Nanobody variants against Immunity protein 26

The surface of Immunity protein 26 that this nanobody covers is made of strands, neighboring loops and a few helical residues, with a mix of hydrophobic and charged side chains.

Target sequence: MNKQRDKIGALFSLELSAGQIAFGRKVNKEESVFFDFVTDTLSPESIAKAYESRVAFRIPVMKYAVTSGRWKIVDCSRPVGPELAQPGKYFMQDKLTGAFSIYQQGEISPCDRIDVEGLECAAVWEPEHVEDRLRDYFARKPNLWFEQLKPV

Starting nanobody sequence: EVQLLESGGGLVQPGGSLRLSCAASGFTLSKYTMSWVRQAPGKGPEWVSGIYFFGGNTYYAASVKGRFTISRDNSKNTLYLQMNSLRAEDTAVYYCARQDFVPGRSDSDPRGQGTLVTVSS

Here is the predicted structure of the unmutated complex.
Amino acid sequence: MNKQRDKIGALFSLELSAGQIAFGRKVNKEESVFFDFVTDTLSPESIAKAYESRVAFRIPVMKYAVTSGRWKIVDCSRPVGPELAQPGKYFMQDKLTGAFSIYQQGEISPCDRIDVEGLECAAVWEPEHVEDRLRDYFARKPNLWFEQLKPV
Amino acid sequence: EVQLLESGGGLVQPGGSLRLSCAASGFTLSKYTMSWVRQAPGKGPEWVSGIYFFGGNTYYAASVKGRFTISRDNSKNTLYLQMNSLRAEDTAVYYCARQDFVPGRSDSDPRGQGTLVTVSS
């Protein structure tokens, strides 16, 4: 078991399926981004390519995904630029009342349904579900967990 | 079996304070987002406050921000709502509720029976 420190700026690798490797990066206190790039080879070149790739999605993830060693830190050397570090906007929908809110970095603001269009739910993802989402993303399929979280 | 038991309600004068408690059993409270919801007589339910299970960040409806404080004691598996500067419009039955903001977990939405808060002169 290889324990790792939770660190802003860390690039980490995820094994998706036999021989497929994806990348994520912790970009601020709460959030990680996952890159639109998958490879069969972990190398200095694939690490550089991951940094240059577009963000597929941004979400909070359970800290143990990295600290337990399930996702391997492969680089910590680059600072996170201010644009990437800027907190994402998410929606919350209360299951009892149906009330919508916008969540951004600990601030909640009541809102209407139309204000939450296109936003991620303010959920925290378990590593195995993030891996499923990435597999679906690269297979161009809808993801069960993302669909489960859509506004009702 | 999952249960939530609210307590601490009562009659209080405007400007007064109350602390509500929600004792949880059958699950570990700190693993779930928890919220307080209130319902005034003849009205629909209104979300009041939440505590996000990841990181423990707290959130408040605009109508209570600055006056109410949600907190929890993980050793007692208990959620709290400290209500200060109470107003007549805070009169309601208050419920605690479990919210599941983790994909793939059970979508059960347990809530307690509620505790009545009456703010009156």
């Amino acid at each position: 078991m290889n324990k790792q420190r939770d660190k802003i700026g860390a690039l980490f690798s995820l094994e998706l399926s036999a021989g497929q490797i994806a990348f994520g990066r912790k970009v601020n206190k709460e959030e990680s981004v996952f890159f639109d790039f998958v490879t069969d080879t972990l190398s200095p070149e694939s690490i550089a390519k991951a940094y240059e790739s577009r963000v597929a999605f941004r979400i909070p993830v359970m800290k143990y995904a990295v600290t337990s060693g399930r996702w391997k830190i492969v680089d910590c050397s680059r600072p996170v630029g201010p644009e990437l570090a800027q907190p994402g906007k998410y929606f919350m929908q209360d299951k009892l009342t149906g009330a919508f809110s916008i969540y951004q970095q600990g601030e909640i603001s009541p809102c209407d349904r139309i204000d939450v269009e296109g936003l991620e739910c303010a959920a925290v993802w378990e590593p195995e579900h993030v891996e499923d989402r990435l597999r679906d993303y690269f297979a161009r399929k809808p993801n069960l967990w993302f669909e489960q979280l859509k506004p009702v | 079996e999952v249960q939530l038991l609210e307590s601490g309600g009562g009659l209080v004068q405007p400007g007064g304070s109350l602390r509500l408690s929600c004792a949880a059993s059958g699950f570990t409270l700190s693993k779930y987002t928890m919220s307080w919801v209130r319902q005034a007589p003849g009205k629909g339910p209104e979300w009041v406050s939440g505590i996000y299970f990841f990181g423990g960040n707290t959130y408040y409806a605009a109508s209570v921000k600055g006056r109410f404080t949600i907190s929890r004691d993980n050793s007692k598996n208990t959620l709290y709502l400290q209500m200060n500067s109470l107003r007549a419009e805070d009169t309601a039955v208050y419920y605690c509720a479990r919210q599941d903001f983790v994909p793939g977990r059970s979508d059960s939405d347990p809530r307690g029976q509620g505790t009545l808060v009456t703010v009156s002169s």

Numbering runs sequentially along each chain, without an antibody scheme, and all mutations are in the binder. Every structure and every effect on binding described here is computed rather than measured.

What happens with tyrosine in place of Phe54, serine in place of Asn57 and tyrosine in place of Tyr109's precursor, Asp109? Predicted affinity is much higher, making this the best design so far. The starting nanobody cannot be placed reliably on the target. Now, in CDR2, Tyr54 lies against target Glu30 and Val124, while Ser57 touches target Ile108 and hydrogen-bonds to the backbone of target Gly106. In CDR3, Tyr109 rests on target Lys95. All three mutations carry forward, with the credit unresolved.

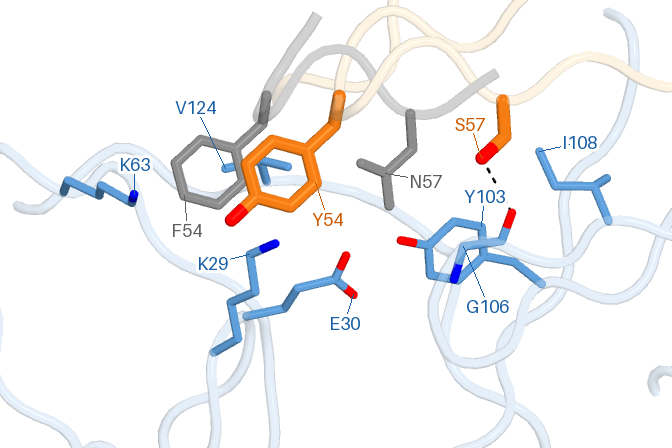
Tyrosine in place of Phe54 and serine in place of Asn57, with old side chains gray, new ones orange and target residues, including Glu30, Gly106 and Val124, blue. These views use one predicted model apiece and draw its polar contacts as dashes; some don't hold up in repeat predictions, and the text doesn't count them.

What about threonine in place of Arg105, serine in place of Asp107 and glutamate in place of Tyr109? Predicted affinity is much lower. Positions 105 and 107 make no lasting target contact before or after. Glu109 stays against target Lys95 and adds a salt bridge to it, and new contacts appear elsewhere, so the contacts do not explain the loss.

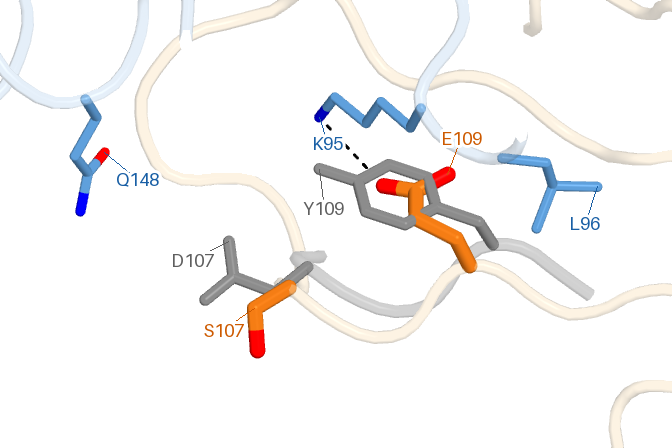
Glutamate in place of Tyr109 and serine in place of Asp107, with target Lys95, Leu96 and Gln148.

How does the binder fare with phenylalanine in place of Leu29, methionine in place of Tyr52 and aspartate in place of Tyr109? Its predicted affinity is far lower, and no reliable complex emerges. Leu29 has no regular target contact to lose, but Tyr109 meets target Lys95, and Tyr52 sits among target Met92, Tyr103, Ile108 and Ala122. Losing either ring could be responsible.

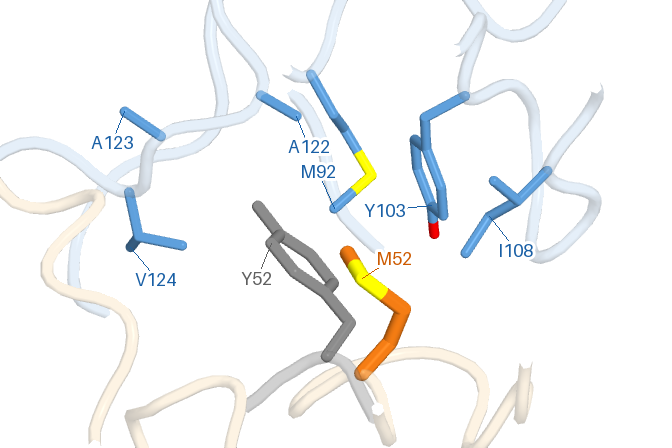
Methionine in place of Tyr52, with target Met92, Tyr103, Ile108 and Ala122.

What follows from leucine in place of Tyr54, arginine in place of Tyr59 and tyrosine in place of Phe101? The design has much lower predicted affinity and an uncertain placement. In the best design so far, Tyr59 touches target Met92, Ser101 and Ile108, and Phe101 touches target Met92 and Cys121. A new charge or hydroxyl may suit this largely nonpolar patch poorly, though the mutation at 54 could also contribute.

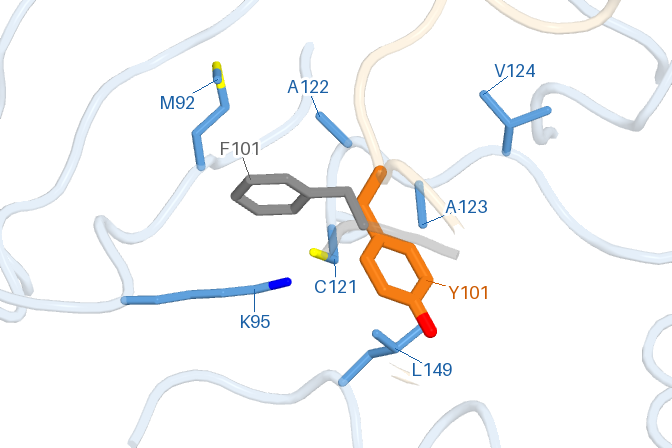
Tyrosine in place of Phe101, with target Met92, Cys121 and Val124.

What does histidine in place of Ala97 do? Predicted affinity is higher, and this becomes the best design so far. At the base of CDR3, alanine touches only target Leu96. Histidine keeps that contact and hydrogen-bonds to target Asp94, plausibly the benefit of a longer, polar side chain. Binder Gln99 shifts a hydrogen bond from target Asp94 to the backbone of target Gln93, binder Val37 takes over from Arg111 against target Leu96, and binder Arg105 gains a salt bridge to target Glu126.

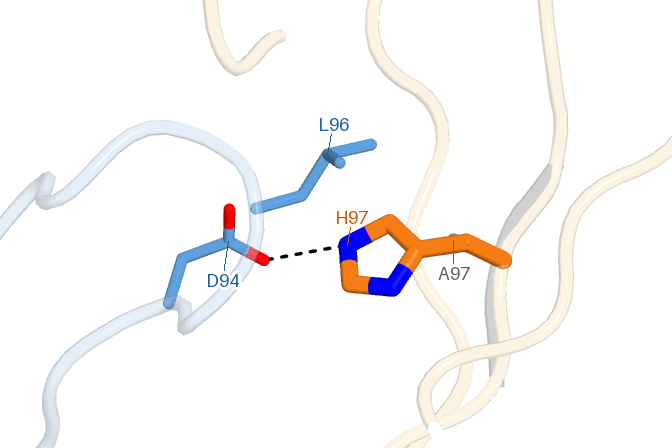
Histidine in place of Ala97, with target Asp94 and Leu96.

And phenylalanine in place of Tyr54? Predicted affinity is essentially unchanged, so the best design so far keeps tyrosine. Either ring lies against target Glu30 and Val124. The hydroxyl appears dispensable, suggesting that the first design's gain owes more to Ser57, Tyr109 or both.

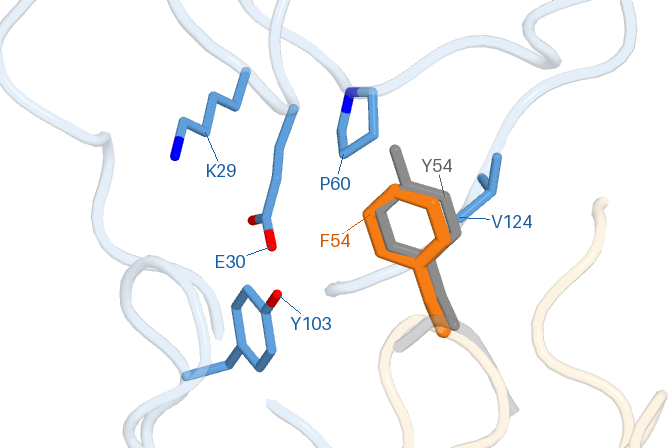
Phenylalanine in place of Tyr54, with target Glu30, Pro60 and Val124.

What comes of asparagine in place of Ser57, tryptophan in place of Phe101 and aspartate in place of Tyr109? Predicted affinity ends up far lower. Trp101 keeps the phenylalanine's contacts and also reaches target Gln93 and Ala123. However, Asn57 loses target Ile108 while still bonding to target Gly106, and Asp109 loses target Lys95. Those losses may outweigh the additions, though tryptophan's bulk could carry its own cost.

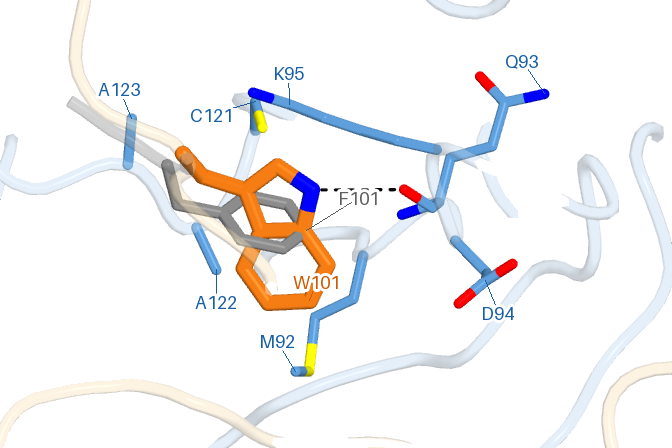
Tryptophan in place of Phe101, with target Met92, Gln93, Cys121 and Ala123.

How does serine in place of Phe53 compare? It gives much lower predicted affinity. The CDR2 phenylalanine leans on target Val124, whereas serine makes no persistent contact. Hydrogen bonds around target Asp94 also rearrange, but lost hydrophobic cover over the valine is the simplest explanation.

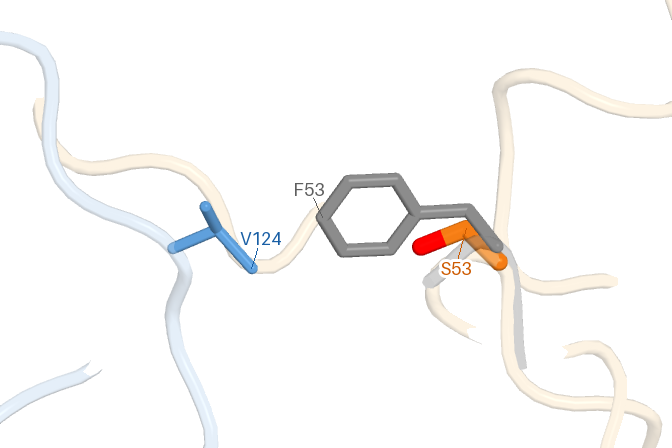
Serine in place of Phe53, with target Val124.

What results from phenylalanine in place of Ser57, tyrosine in place of Gln99 and tryptophan in place of Tyr109? Predicted affinity is far lower, with no dependable binding arrangement. Ser57 and Gln99 both hydrogen-bond to the target's backbone, the first at Gly106 and the second at Gln93 and Lys95. Larger rings may break these bonds or crowd the interface, but no single mutation can be blamed.

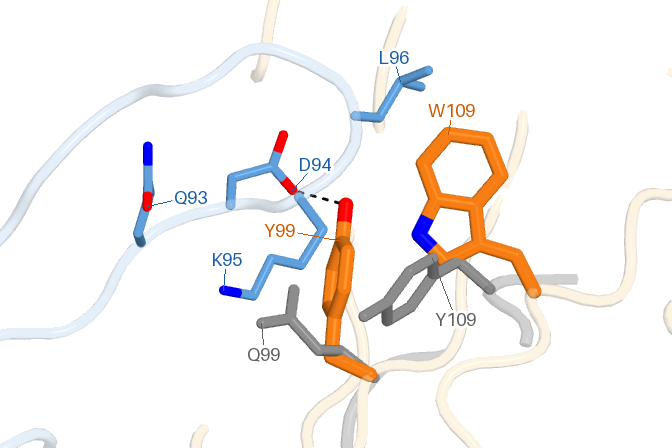
Tyrosine in place of Gln99 and tryptophan in place of Tyr109, with target Gln93, Asp94 and Lys95.

What about tyrosine in place of Ser35, phenylalanine in place of Tyr54 and serine in place of Gly55? This design has higher predicted affinity and becomes the best design so far. Where Ser35 in CDR1 only grazes target Asp94, tyrosine rests against it. Phe54 adds target Pro60 to its neighbors, and Ser55 reaches target Tyr103, which glycine does not. Fuller packing probably helps, although the contributions cannot be separated.

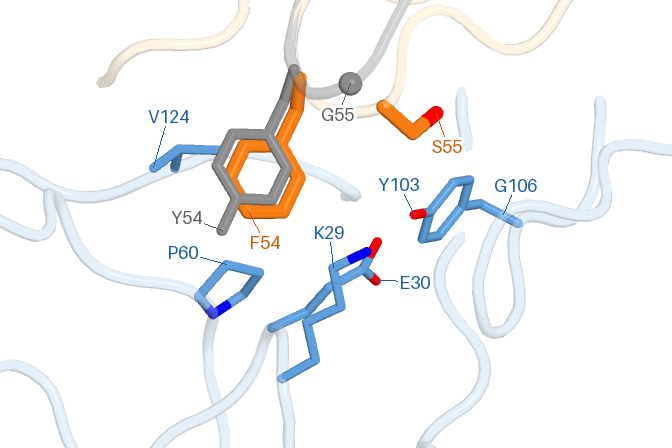
Phenylalanine in place of Tyr54 and serine in place of Gly55, with target Glu30, Pro60, Tyr103 and Val124.

What is the effect of leucine in place of Tyr52? Predicted affinity is much lower, and the binder's position becomes uncertain. Tyrosine fits against target Met92, Tyr103 and Ile108 and hydrogen-bonds to the backbone of target Ala122. Leucine lacks both the flat ring and the hydroxyl, so hydrophobicity alone seems insufficient here.

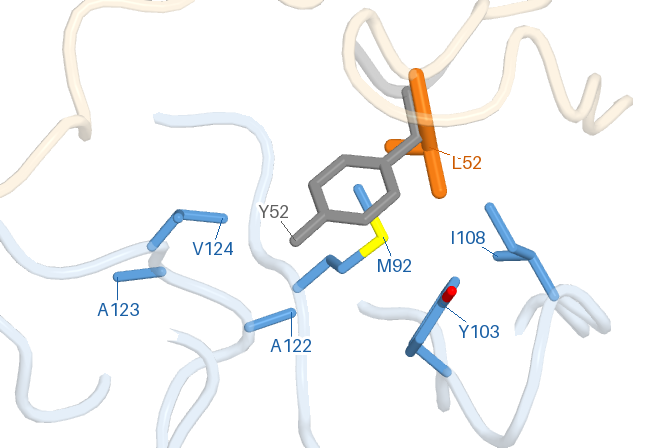
Leucine in place of Tyr52, overlaid on the earlier design's pose, with target Met92, Tyr103 and Ala122.

How does a design fare with serine in place of Tyr52, threonine in place of Phe54 and aspartate in place of Ser55? Its predicted affinity is far lower, and it cannot be placed with confidence. The mutations remove one ring from beside target Met92 and another from beside target Val124, and put a charge where serine meets target Tyr103. Lost aromatic packing is a likely contributor.

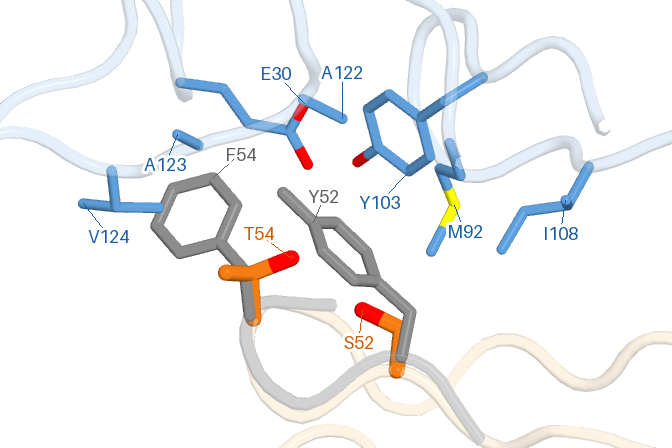
Serine in place of Tyr52 and threonine in place of Phe54, overlaid on the earlier design's pose, with target Glu30, Met92 and Val124.

What does proline in place of Phe101 do? Much lower predicted affinity results, without a well-defined complex. Phe101 contacts target Met92 and Cys121, and its backbone hydrogen-bonds to that of target Val124. Proline has no aromatic ring or backbone NH and restricts the loop, so it could disrupt both kinds of contact.

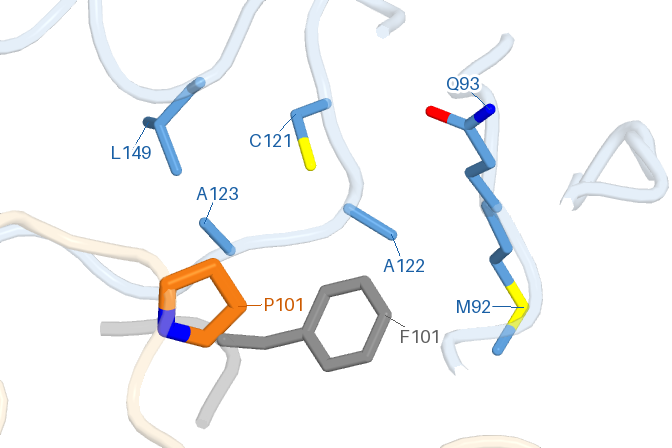
Proline in place of Phe101, with target Met92, Cys121 and Ala123.

And tryptophan in place of Pro103? Predicted affinity is far lower, and the placement is unreliable. This CDR3 proline nestles against target Ala123, Trp125 and Leu149, with its backbone hydrogen-bonded to target His129. Tryptophan is probably too large for the space, and the loop may also need proline's rigidity.

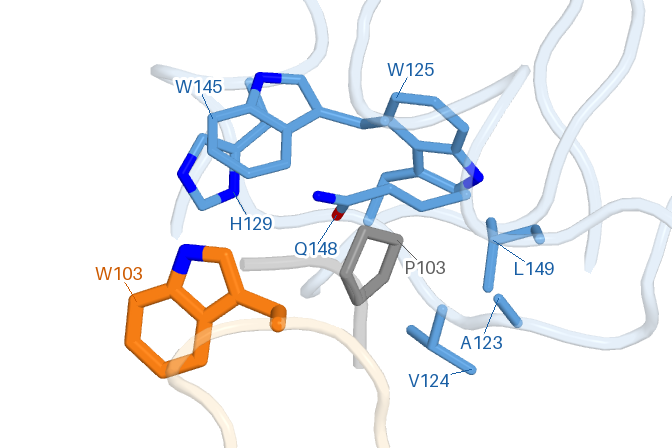
Tryptophan in place of Pro103, overlaid on the earlier design's pose, with target Trp125, His129 and Leu149.

What happens with methionine in place of Tyr52, tryptophan in place of Ser57 and tyrosine in place of Gln99? The design has much lower predicted affinity and no trustworthy pose. The three replaced side chains hydrogen-bond to the target's backbone at Ala122, Gly106, Gln93 and Lys95. Such bonds depend on precise reach, which the replacements probably cannot match.

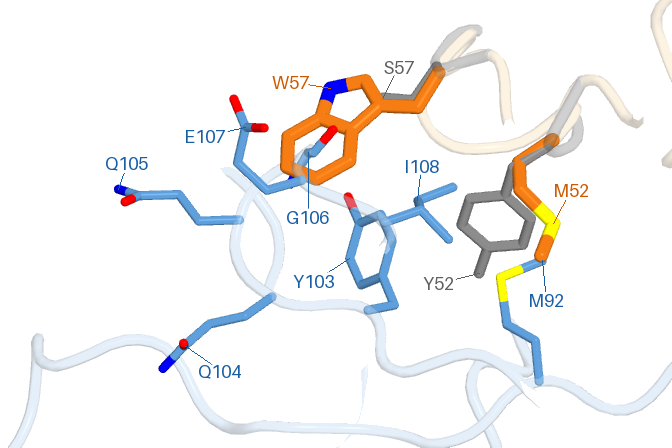
Methionine in place of Tyr52 and tryptophan in place of Ser57, with target Met92, Tyr103, Gly106 and Ile108.

The best design overall differs from the start by Tyr35, Ser55, Ser57, His97 and Tyr109, with position 54 back at phenylalanine. Its predicted affinity is much higher than the start's, and its interface is modelled with confidence.

Final sequence: EVQLLESGGGLVQPGGSLRLSCAASGFTLSKYTMYWVRQAPGKGPEWVSGIYFFSGSTYYAASVKGRFTISRDNSKNTLYLQMNSLRAEDTAVYYCHRQDFVPGRSDSYPRGQGTLVTVSS

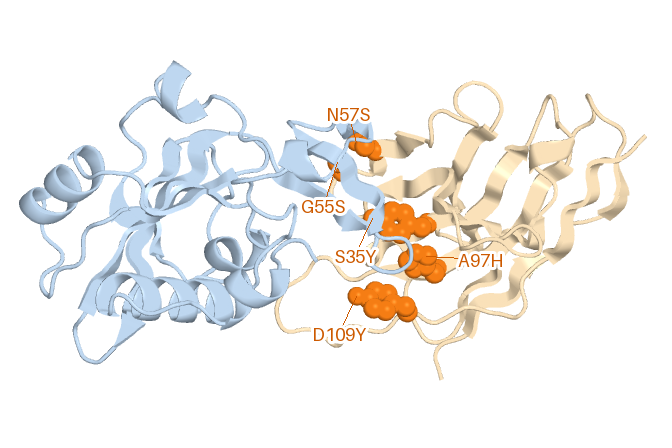
The whole final complex, with the target pale blue, the binder pale orange and side chains that differ from the start as orange spheres.

What does this target want from a binder? The predictions favor aromatic rings over the target's Met92, Ile108 and Val124. Single mutations support binder Tyr52, Phe53 and Phe101, along with compact Pro103 beside target Trp125, while position 54 accepts phenylalanine or tyrosine. They also favor histidine at 97, within bonding reach of target Asp94. Support for small Ser55 and Ser57, backbone-bonding Gln99 and tyrosines at 35, 59 and 109 comes only from combined mutations.

The predictions disfavor removing the rings at 52, 53 or 101 and putting tryptophan at 103. Less certainly, they argue against bulky rings at 57 and 99 and an acidic residue at 109, even beside the target's positively charged Lys95.